Student: What surface of the target does the binder cover?

Tutor: A largely hydrophobic helical face of a transmembrane protein from Brachionus, with a cluster of lysines at one end and aromatic-rich loops at the other.

Student: The target sequence is: MNKIPTWAKFYLYGLQGIFTEVVYTALYDTIADKNRKLIGVSSVWAFLIYAASHLVIEKMSAFLIKKNISILFRAFVYVLWTFVWEFSTGFILQMFNACPWYYEFSYNFMGLVTLEYAPLWYIGSIFAEQVTIPCVNSLHFISFKQSKKM

The starting design, a 94-residue minibinder, is: QPPRRRFSGSGSGSGGGSVLPNMNPDEVAAAQAFLQFAIQVFQKLAEEIEEDADDDDDDDDDEEDEEELLAILQAMVQILQSLLQMLQQASAAR

In silico complex, binder last:
């Protein structure tokens, strides 16, 4: 059996990213505006951003686990990565008037990142390392010819 | 809140505002300290990867992934250094 290739992992990671964003914005909108239609929003840019970020976190986790770094400190590294990546991609997208987010919380930096999200990134990065990445890396392509039998 | 969305559900939150001219000195100092700290963390991680590459156990099957991670960290440090320079230039223009 062959593990799925990197392009397939990129696709799955991006899909999880958009799905999570749609669910979160739908729930947040329900709580804030009492809109029970559960309409969430995301962006095609978010697909690319989440997919690339998961691939980097996958490599970071492999190295940090090899070095016996505790999960608490690994997640801190992932939060720093997430802030840097979010700022960098957001900055580039703003140059093209294409950035789909803007933060107005008290501890934002240029509207592109905000410290108020650090707990969400911390929890999300632990979920990515402990659930998403292992699940995706356990997937294999299976030939349907092998399922047929004689 | 989600990684990419504000609580108001708008993708472009504020279409008319630039926050750079309105940053007070404490916010600029905090941003500079954060960028410097992030640079130090990523540089330290890159050093740890380079030390691992000099060890003879680096000839195993994860060497290619570590070289890719090193390149990514080095690129991120360069981006952070550019952002720090941009912030310093913006604060000097006041």
């Amino acid at each position: 059996m062959n593990k799925i290739p990197t392009w397939a992992k990129f696709y799955l990671y991006g899909l999880q990213g958009i799905f999570t964003e749609v669910v979160y914005t739908a729930l947040y909108d329900t709580i804030a505006d009492k809109n029970r239609k559960l309409i969430g929003v995301s962006s095609v840019w978010a697909f690319l951003i989440y997919a690339a970020s998961h691939l980097v976190i996958e490599k970071m986790s492999a190295f940090l686990i090899k070095k016996n770094i505790s999960i608490l400190f690994r997640a801190f590294v992932y939060v720093l990565w997430t802030f840097v990546w979010e700022f960098s991609t957001g900055f580039i997208l703003q140059m093209f008037n294409a950035c789909p987010w803007y933060y107005e919380f008290s501890y934002n930096f240029m509207g592109l990142v905000t410290l108020e999200y650090a707990p969400l990134w911390y929890i999300g990065s632990i979920f990515a390392e402990q659930v998403t990445i292992p699940c995706v890396n356990s997937l294999h392509f299976i030939s349907f010819k092998q399922s047929k039998k004689m | 809140q989600p990684p990419r969305r504000r609580f108001s559900g708008s993708g472009s939150g504020s279409g008319g505002g630039s926050v750079l001219p309105n940053m007070n000195p404490d916010e600029v100092a905090a941003a500079q300290a954060f960028l410097q700290f992030a640079i130090q963390v990523f540089q330290k991680l890159a050093e740890e990867i380079e030390e691992d590459a000099d060890d003879d156990d680096d000839d195993d099957d994860d060497e290619e992934d570590e070289e890719e991670l090193l390149a990514i960290l080095q690129a991120m440090v360069q981006i952070l250094q550019s952002l720090l320079q941009m912030l310093q230039q913006a604060s000097a223009a006041r």

Tutor: All the structures and binding effects here are computed, and only experiments could confirm them.

Student: The first step changes the binder by Pro2Val, Gly13Lys, Val19Ile and Leu45Tyr. What happens?

Tutor: The variant is predicted to bind more weakly, so the start remains the working design. Tyr45 keeps leucine's contact with target Phe63, reaches Met60, Leu64 and Val77, and hydrogen-bonds to the Met60 backbone. Lys13 pairs with target Glu104. But the binder shifts, and positions 2, 19 and 23 let go of target Tyr24, Met110 and Phe109, respectively. Those losses may outweigh the gains.

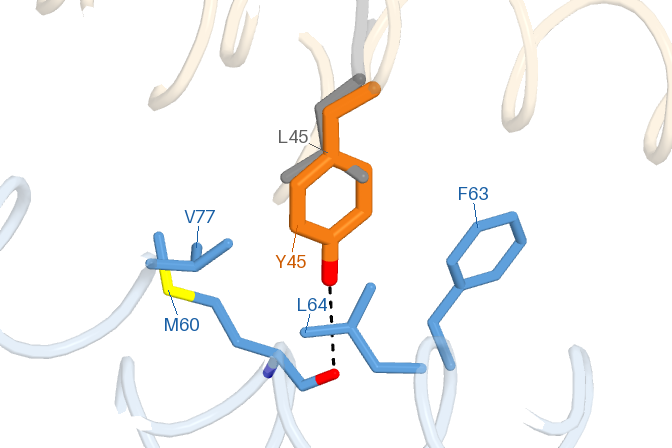
Leu45Tyr beside target Met60, Phe63, Leu64 and Val77, with the old side chain gray, the new one orange and target residues blue. Here and below, any dashes link polar atoms that lie close in one sampled model; the discussion ignores those that don't recur across predictions.

Student: What about Phe7Tyr, Val19Glu and Glu27Lys?

Tutor: These are predicted to boost binding, and all enter the working design. Positions 7 and 27 had no steady contacts. Now Tyr7 lies against target Pro100 and hydrogen-bonds to Glu21, plausibly through its added hydroxyl, while Lys27 bonds to the target's Asn108 backbone. Glu19 only grazes target Met110, where valine packed. The new hydrogen bonds may explain the gain, but no substitution is isolated.

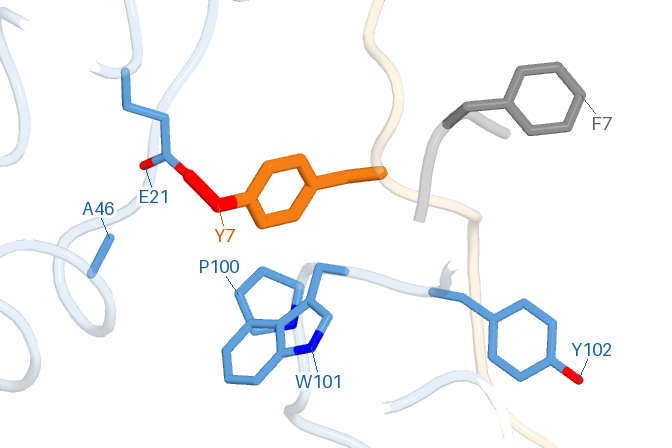
Phe7Tyr near target Glu21, Pro100, Trp101 and Tyr102, with the old binder laid onto the new pose.

Student: And Gly16Leu alone?

Tutor: It is predicted to bind more tightly and is kept. Neither residue holds a steady target contact at this stage, so contacts don't explain it. Leucine favors helices far more than glycine does and may steady the binder's first helix.

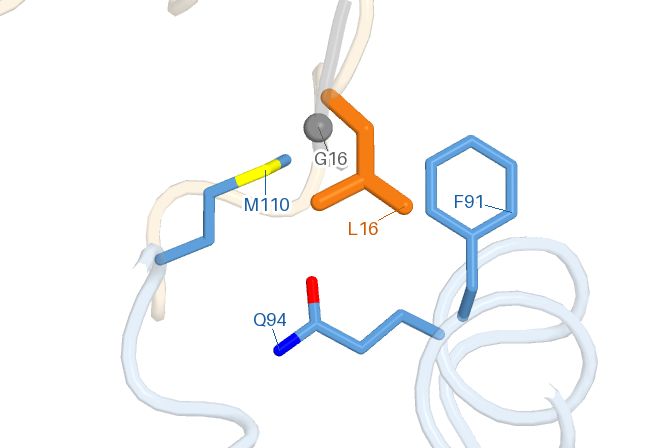
Gly16Leu with target Phe91, Gln94 and Met110.

Student: What does Ala31Gly do in the second helix?

Tutor: Predicted binding is about the same, and alanine stays. Losing the methyl group loosens the contact with target Phe109, while binder Leu83 picks up target Phe91. That methyl seems dispensable.

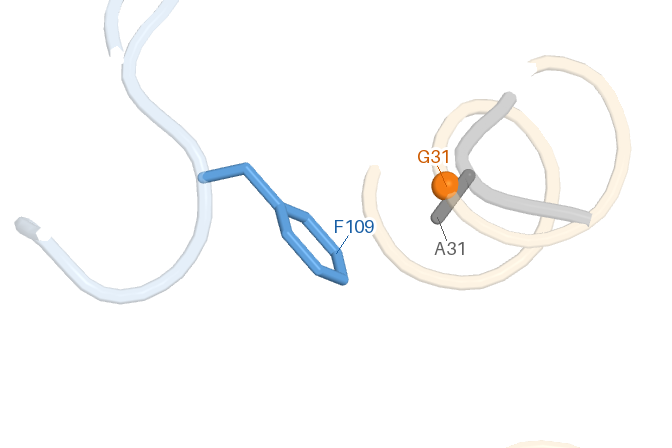
Ala31Gly beside target Phe109.

Student: Next come Lys27Arg, Phe42Lys, Glu48Leu and Glu68Pro.

Tutor: Together they are predicted to diminish binding greatly and are dropped. No reliable pose emerges, so only the old contacts can guide us. Phe42 sat against target Leu80, Trp81 and Val84, a greasy patch ill suited to lysine's charge. Glu68 paired with target Lys59, and proline removes that charge and may distort the third helix. Both are suspects, though positions 27 and 48 also had contacts to lose.

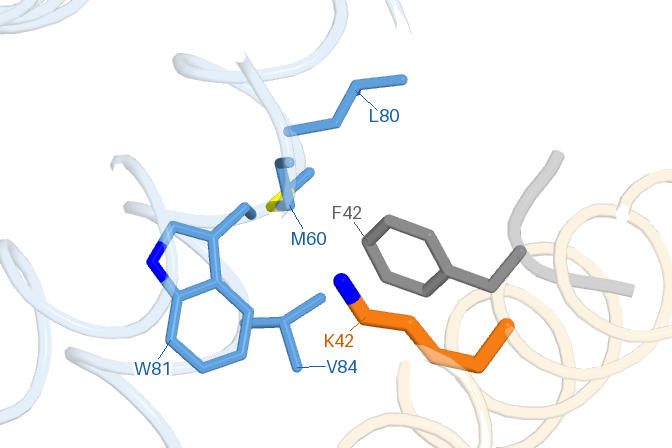
Phe42Lys with target Met60, Leu80, Trp81 and Val84.

Student: How does Gln85Arg fare?

Tutor: It leaves predicted binding essentially unchanged and isn't kept. Neither side chain in this third-helix position engages the target, so the added charge has no evident partner there.

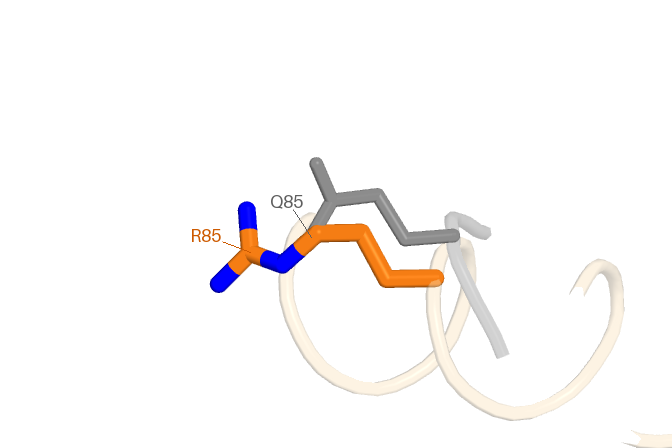
Gln85Arg, with no target residue close enough to draw.

Student: What follows from Gln1Leu, Glu19Ile, Lys27Tyr and Leu69Gln?

Tutor: This variant is predicted to bind far more weakly and is discarded, with no dependable pose to inspect. Leu69 rested on target Lys59 and Met60, and polar glutamine may fit that packing poorly. Lys27's bond to the target's Asn108 backbone and Gln1's contact with target Thr20 are also at stake, so the cause stays uncertain.

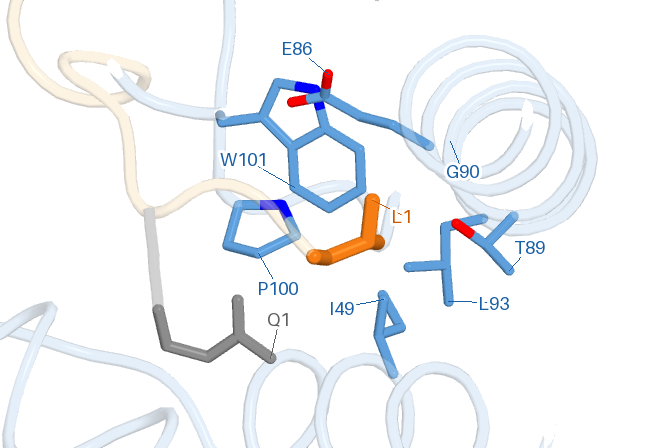
Gln1Leu near target Ile49, Leu93, Pro100 and Trp101, with the variant laid onto the earlier design's pose.

Student: And Ile49Leu?

Tutor: No real change in binding is predicted, so isoleucine remains. Both lean on target Phe63 from the second helix, suggesting that the ring accepts either shape of hydrophobic neighbor.

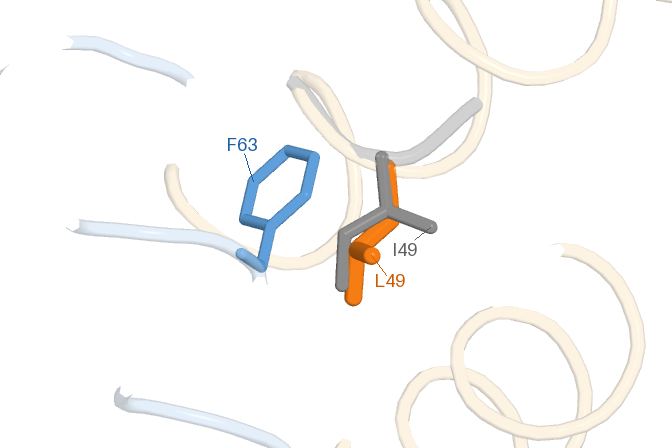
Ile49Leu against target Phe63.

Student: What about Arg5Leu, Arg6Phe, Tyr7Arg and Phe42Val?

Tutor: A much weaker interaction is predicted, and the set is rejected. The arginines only brushed the target loop around Trp101. In the shifted pose, Leu5 meets target Val41 and Phe6 meets target Tyr28, but position 7 loses its own contact with Val41, and Lys27 loses its hydrogen bond. Val42 has none of phenylalanine's hold on target Leu80, Trp81 and Val84. Valine is hydrophobic but probably too short, though its share of the loss is unknown.

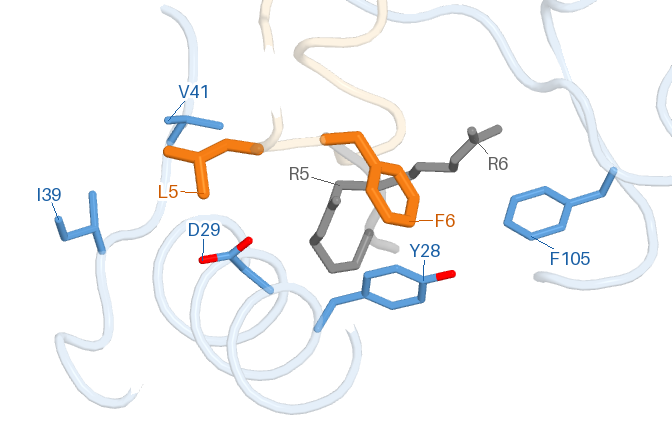
Arg5Leu and Arg6Phe near target Tyr28, Val41 and Phe105, with the old binder laid onto the new pose.

Student: Now Ala31Gly, Asp62Glu, Ile79Phe and Leu83Val together?

Tutor: The combination is predicted to bind more tightly and becomes the working design. In the third helix, Ile79 scarcely reached target Ser88, whereas the larger Phe79 covers Ser88, Phe91 and Ile92. Val83 keeps leucine's contact with target Phe87 and also meets Phe91. Glu62, longer than aspartate, forms a salt bridge with target Lys66 that the previous working design lacked. Gly31 again just skims target Phe109. Since Ala31Gly was neutral alone, the gain probably comes from among the other substitutions.

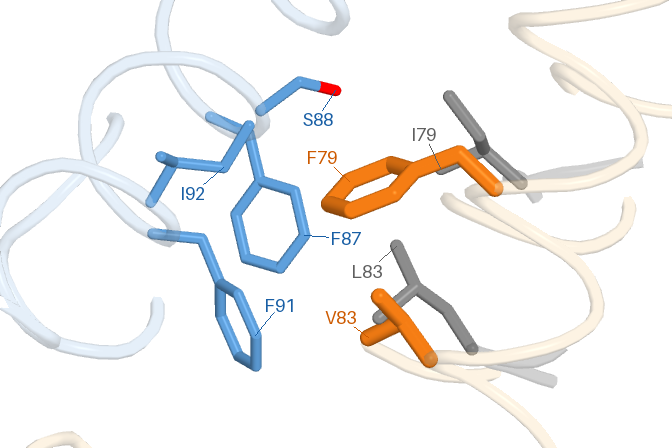
Ile79Phe and Leu83Val with target Phe87, Ser88, Phe91 and Ile92.

Student: What comes of Leu20Met, Phe37Ile and Gln89Ala?

Tutor: Binding is predicted to stay about level, and they aren't adopted. Met20 loses leucine's contact with target Met110. Phe37 lay on target Phe76 and Leu80, but Ile37 only grazes Leu80. Position 89 touches nothing steadily either way. As the pose moves, binder Leu16 leaves target Phe91 and Gln94, where it had settled, while binder Phe34 gains Leu80 and Phe87, perhaps compensating.

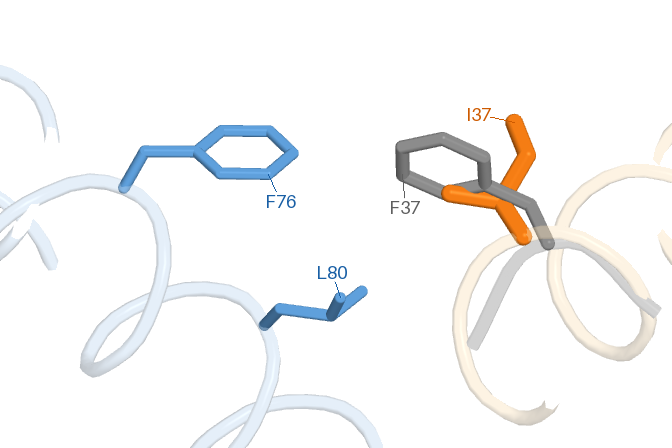
Phe37Ile beside target Phe76 and Leu80.

Student: And Pro2Asn?

Tutor: Predicted binding hardly moves, so proline stays. By now this position in the binder's opening loop has no lasting target contact, and asparagine adds none.

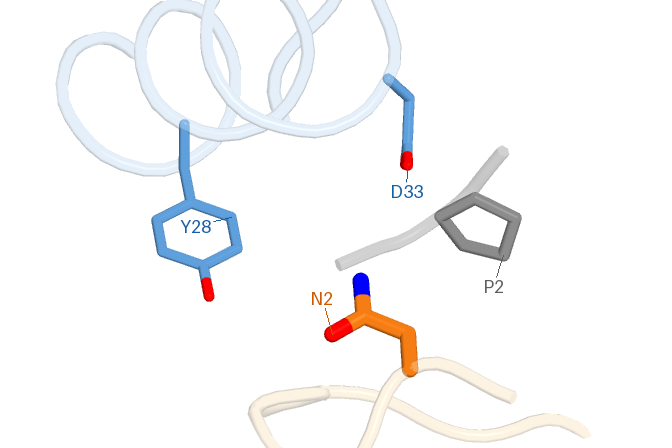
Pro2Asn near target Tyr28 and Asp33, with the old binder laid onto the new pose.

Student: What does Gly31Trp do?

Tutor: It is predicted to diminish binding, and glycine is retained. Where glycine barely met target Phe109, tryptophan spreads across Asn108, Phe109, Val113, Thr114 and Leu115 and hydrogen-bonds to the Tyr107 backbone. Yet the binder shifts. Its Lys27 loses a hydrogen bond, by now to the target's Ser106 backbone, while its Met23 leaves Met110 and its Leu35 leaves Phe87. With alanine and glycine both tolerated, the likely problem is bulk that displaces neighboring contacts.

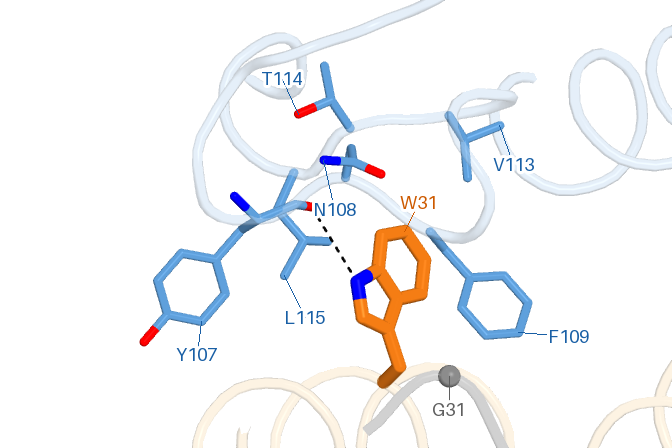
Gly31Trp among target Tyr107, Asn108, Phe109, Val113, Thr114 and Leu115.

Student: How about Leu45Pro?

Tutor: On its own it is predicted to diminish binding sharply, leaving no trustworthy pose, and it is dropped. Leu45 packed against target Phe63 from within the second helix. Proline lacks both leucine's reach and a backbone hydrogen-bond donor, so it probably disrupts a helix that carries much of the interface.

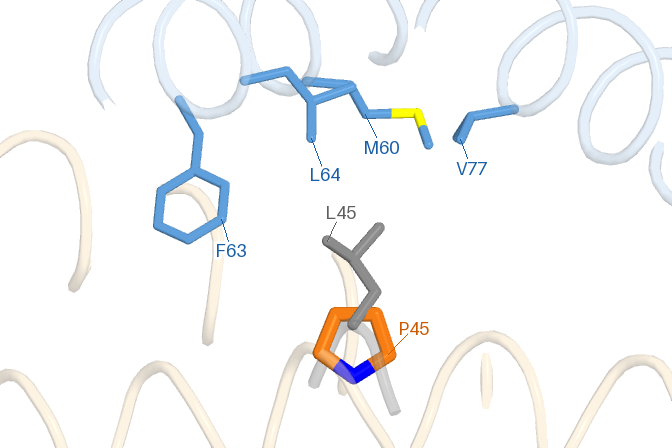
Leu45Pro with target Met60, Phe63, Leu64 and Val77.

Student: And Ser12Gly?

Tutor: The binding prediction is much the same, and serine remains. Neither residue grips the target from this glycine-rich loop, so the hydroxyl appears to contribute little.

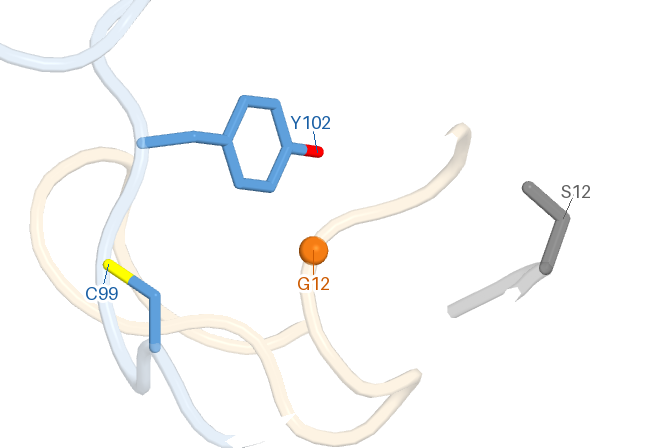
Ser12Gly near target Cys99 and Tyr102, with the old binder laid onto the new pose.

Student: What happens with Gln1Asn, Arg6Pro, Ala38Gly and Val83Ile?

Tutor: They are predicted to bind about as tightly and aren't carried forward. Position 1 stays free, and Pro6, like arginine, merely brushes the target loop around Trp101. Gly38 loosens alanine's contact with target Leu80, while Ile83 preserves valine's with Phe87 and Phe91. Binder Phe34 gains target Phe87 and binder Phe42 gains Met60, which may offset the lost methyl.

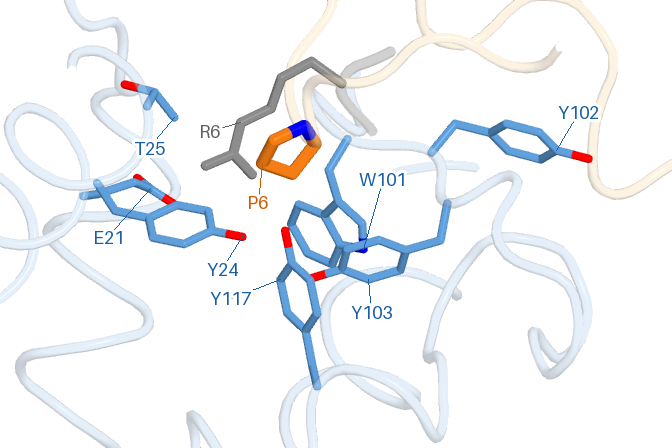
Arg6Pro near target Glu21, Tyr24, Trp101, Tyr102 and Tyr103.

Student: And Arg5Pro, Lys27Arg, Ile72Val and Val83Ile?

Tutor: Their predicted effect on binding is about neutral, so the working design stands. Pro5 gives up arginine's contact with target Tyr103. Arg27 keeps the bond to the target's Ser106 backbone and adds Asn108, suggesting that either long, basic side chain suits this loop. The shorter Val72 holds target Trp81 but loses Val56, and Ile83 again packs like valine. Binder Asp65 also loses its salt bridge to target Lys59. Gains and losses may roughly cancel.

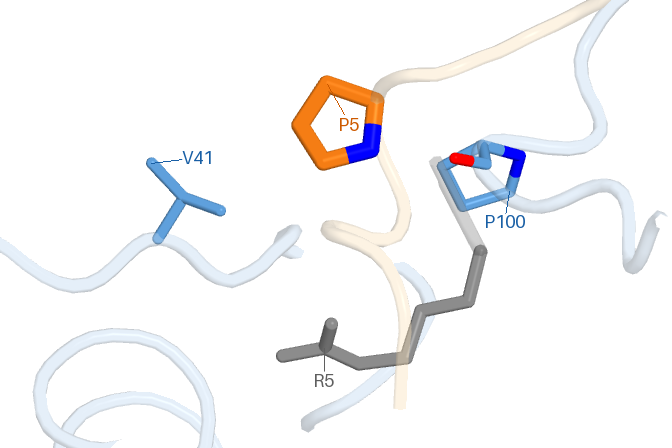
Arg5Pro near target Val41 and Pro100, with the old binder laid onto the new pose.

Student: What about Asp52Thr?

Tutor: Little difference in binding is predicted, and aspartate stays. Thr52 still touches target Phe63 but forfeits the salt bridges to Lys66 and Lys67. The pose adjusts, bringing binder Arg4 onto target Glu104 and Arg6 onto Tyr102. Those bridges seem expendable, perhaps because other acidic binder residues also serve Lys66.

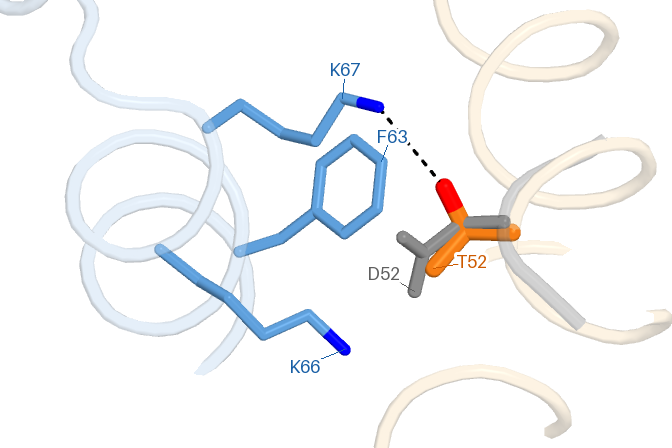
Asp52Thr beside target Phe63, Lys66 and Lys67.

Student: Which design is best overall?

Tutor: The one carrying Phe7Tyr, Gly16Leu, Val19Glu, Glu27Lys, Ala31Gly, Asp62Glu, Ile79Phe and Leu83Val. It is predicted to bind far more tightly than the start, with a confidently modelled interface.

Its sequence is: QPPRRRYSGSGSGSGLGSELPNMNPDKVAAGQAFLQFAIQVFQKLAEEIEEDADDDDDDDDEEEDEEELLAILQAMVQFLQSVLQMLQQASAAR

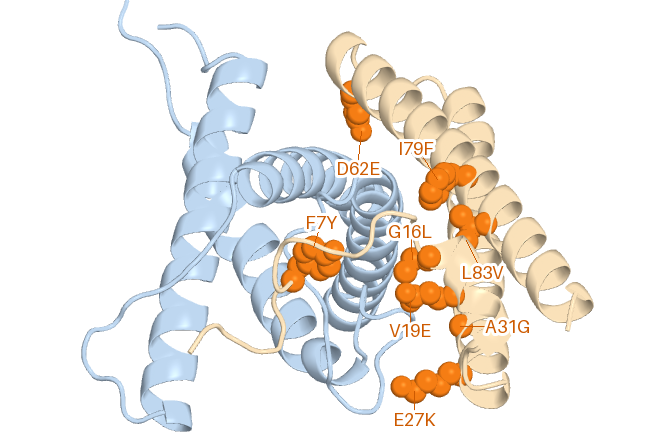
The final complex, with the target pale blue, the binder pale orange and side chains that differ from the start as orange spheres.

Student: So what does this target want from a binder?

Tutor: The predictions favor unbroken helices laying hydrophobic side chains along its helical face. That means a large residue like binder Phe42 against target Leu80, Trp81 and Val84, binder Leu45 and an aliphatic residue at 49 against Phe63, and binder Leu69 against Met60. Binder Phe79 and an aliphatic residue at 83 cover the patch around target Phe87 and Phe91. Several of these preferences rest on grouped substitutions and are tentative.

At the edges, they favor leucine over glycine at binder position 16, tyrosine at 7, lysine or arginine at 27 for the target's loop backbone, and a small residue at 31. Acidic residues such as binder Glu62 and Glu68 suit target Lys66 and Lys59, though not every salt bridge is needed.

They argue against proline within the contacting helices, charged or short side chains at 42, a polar one at 69, and bulk that wins local contacts while pushing the rest of the binder out of place.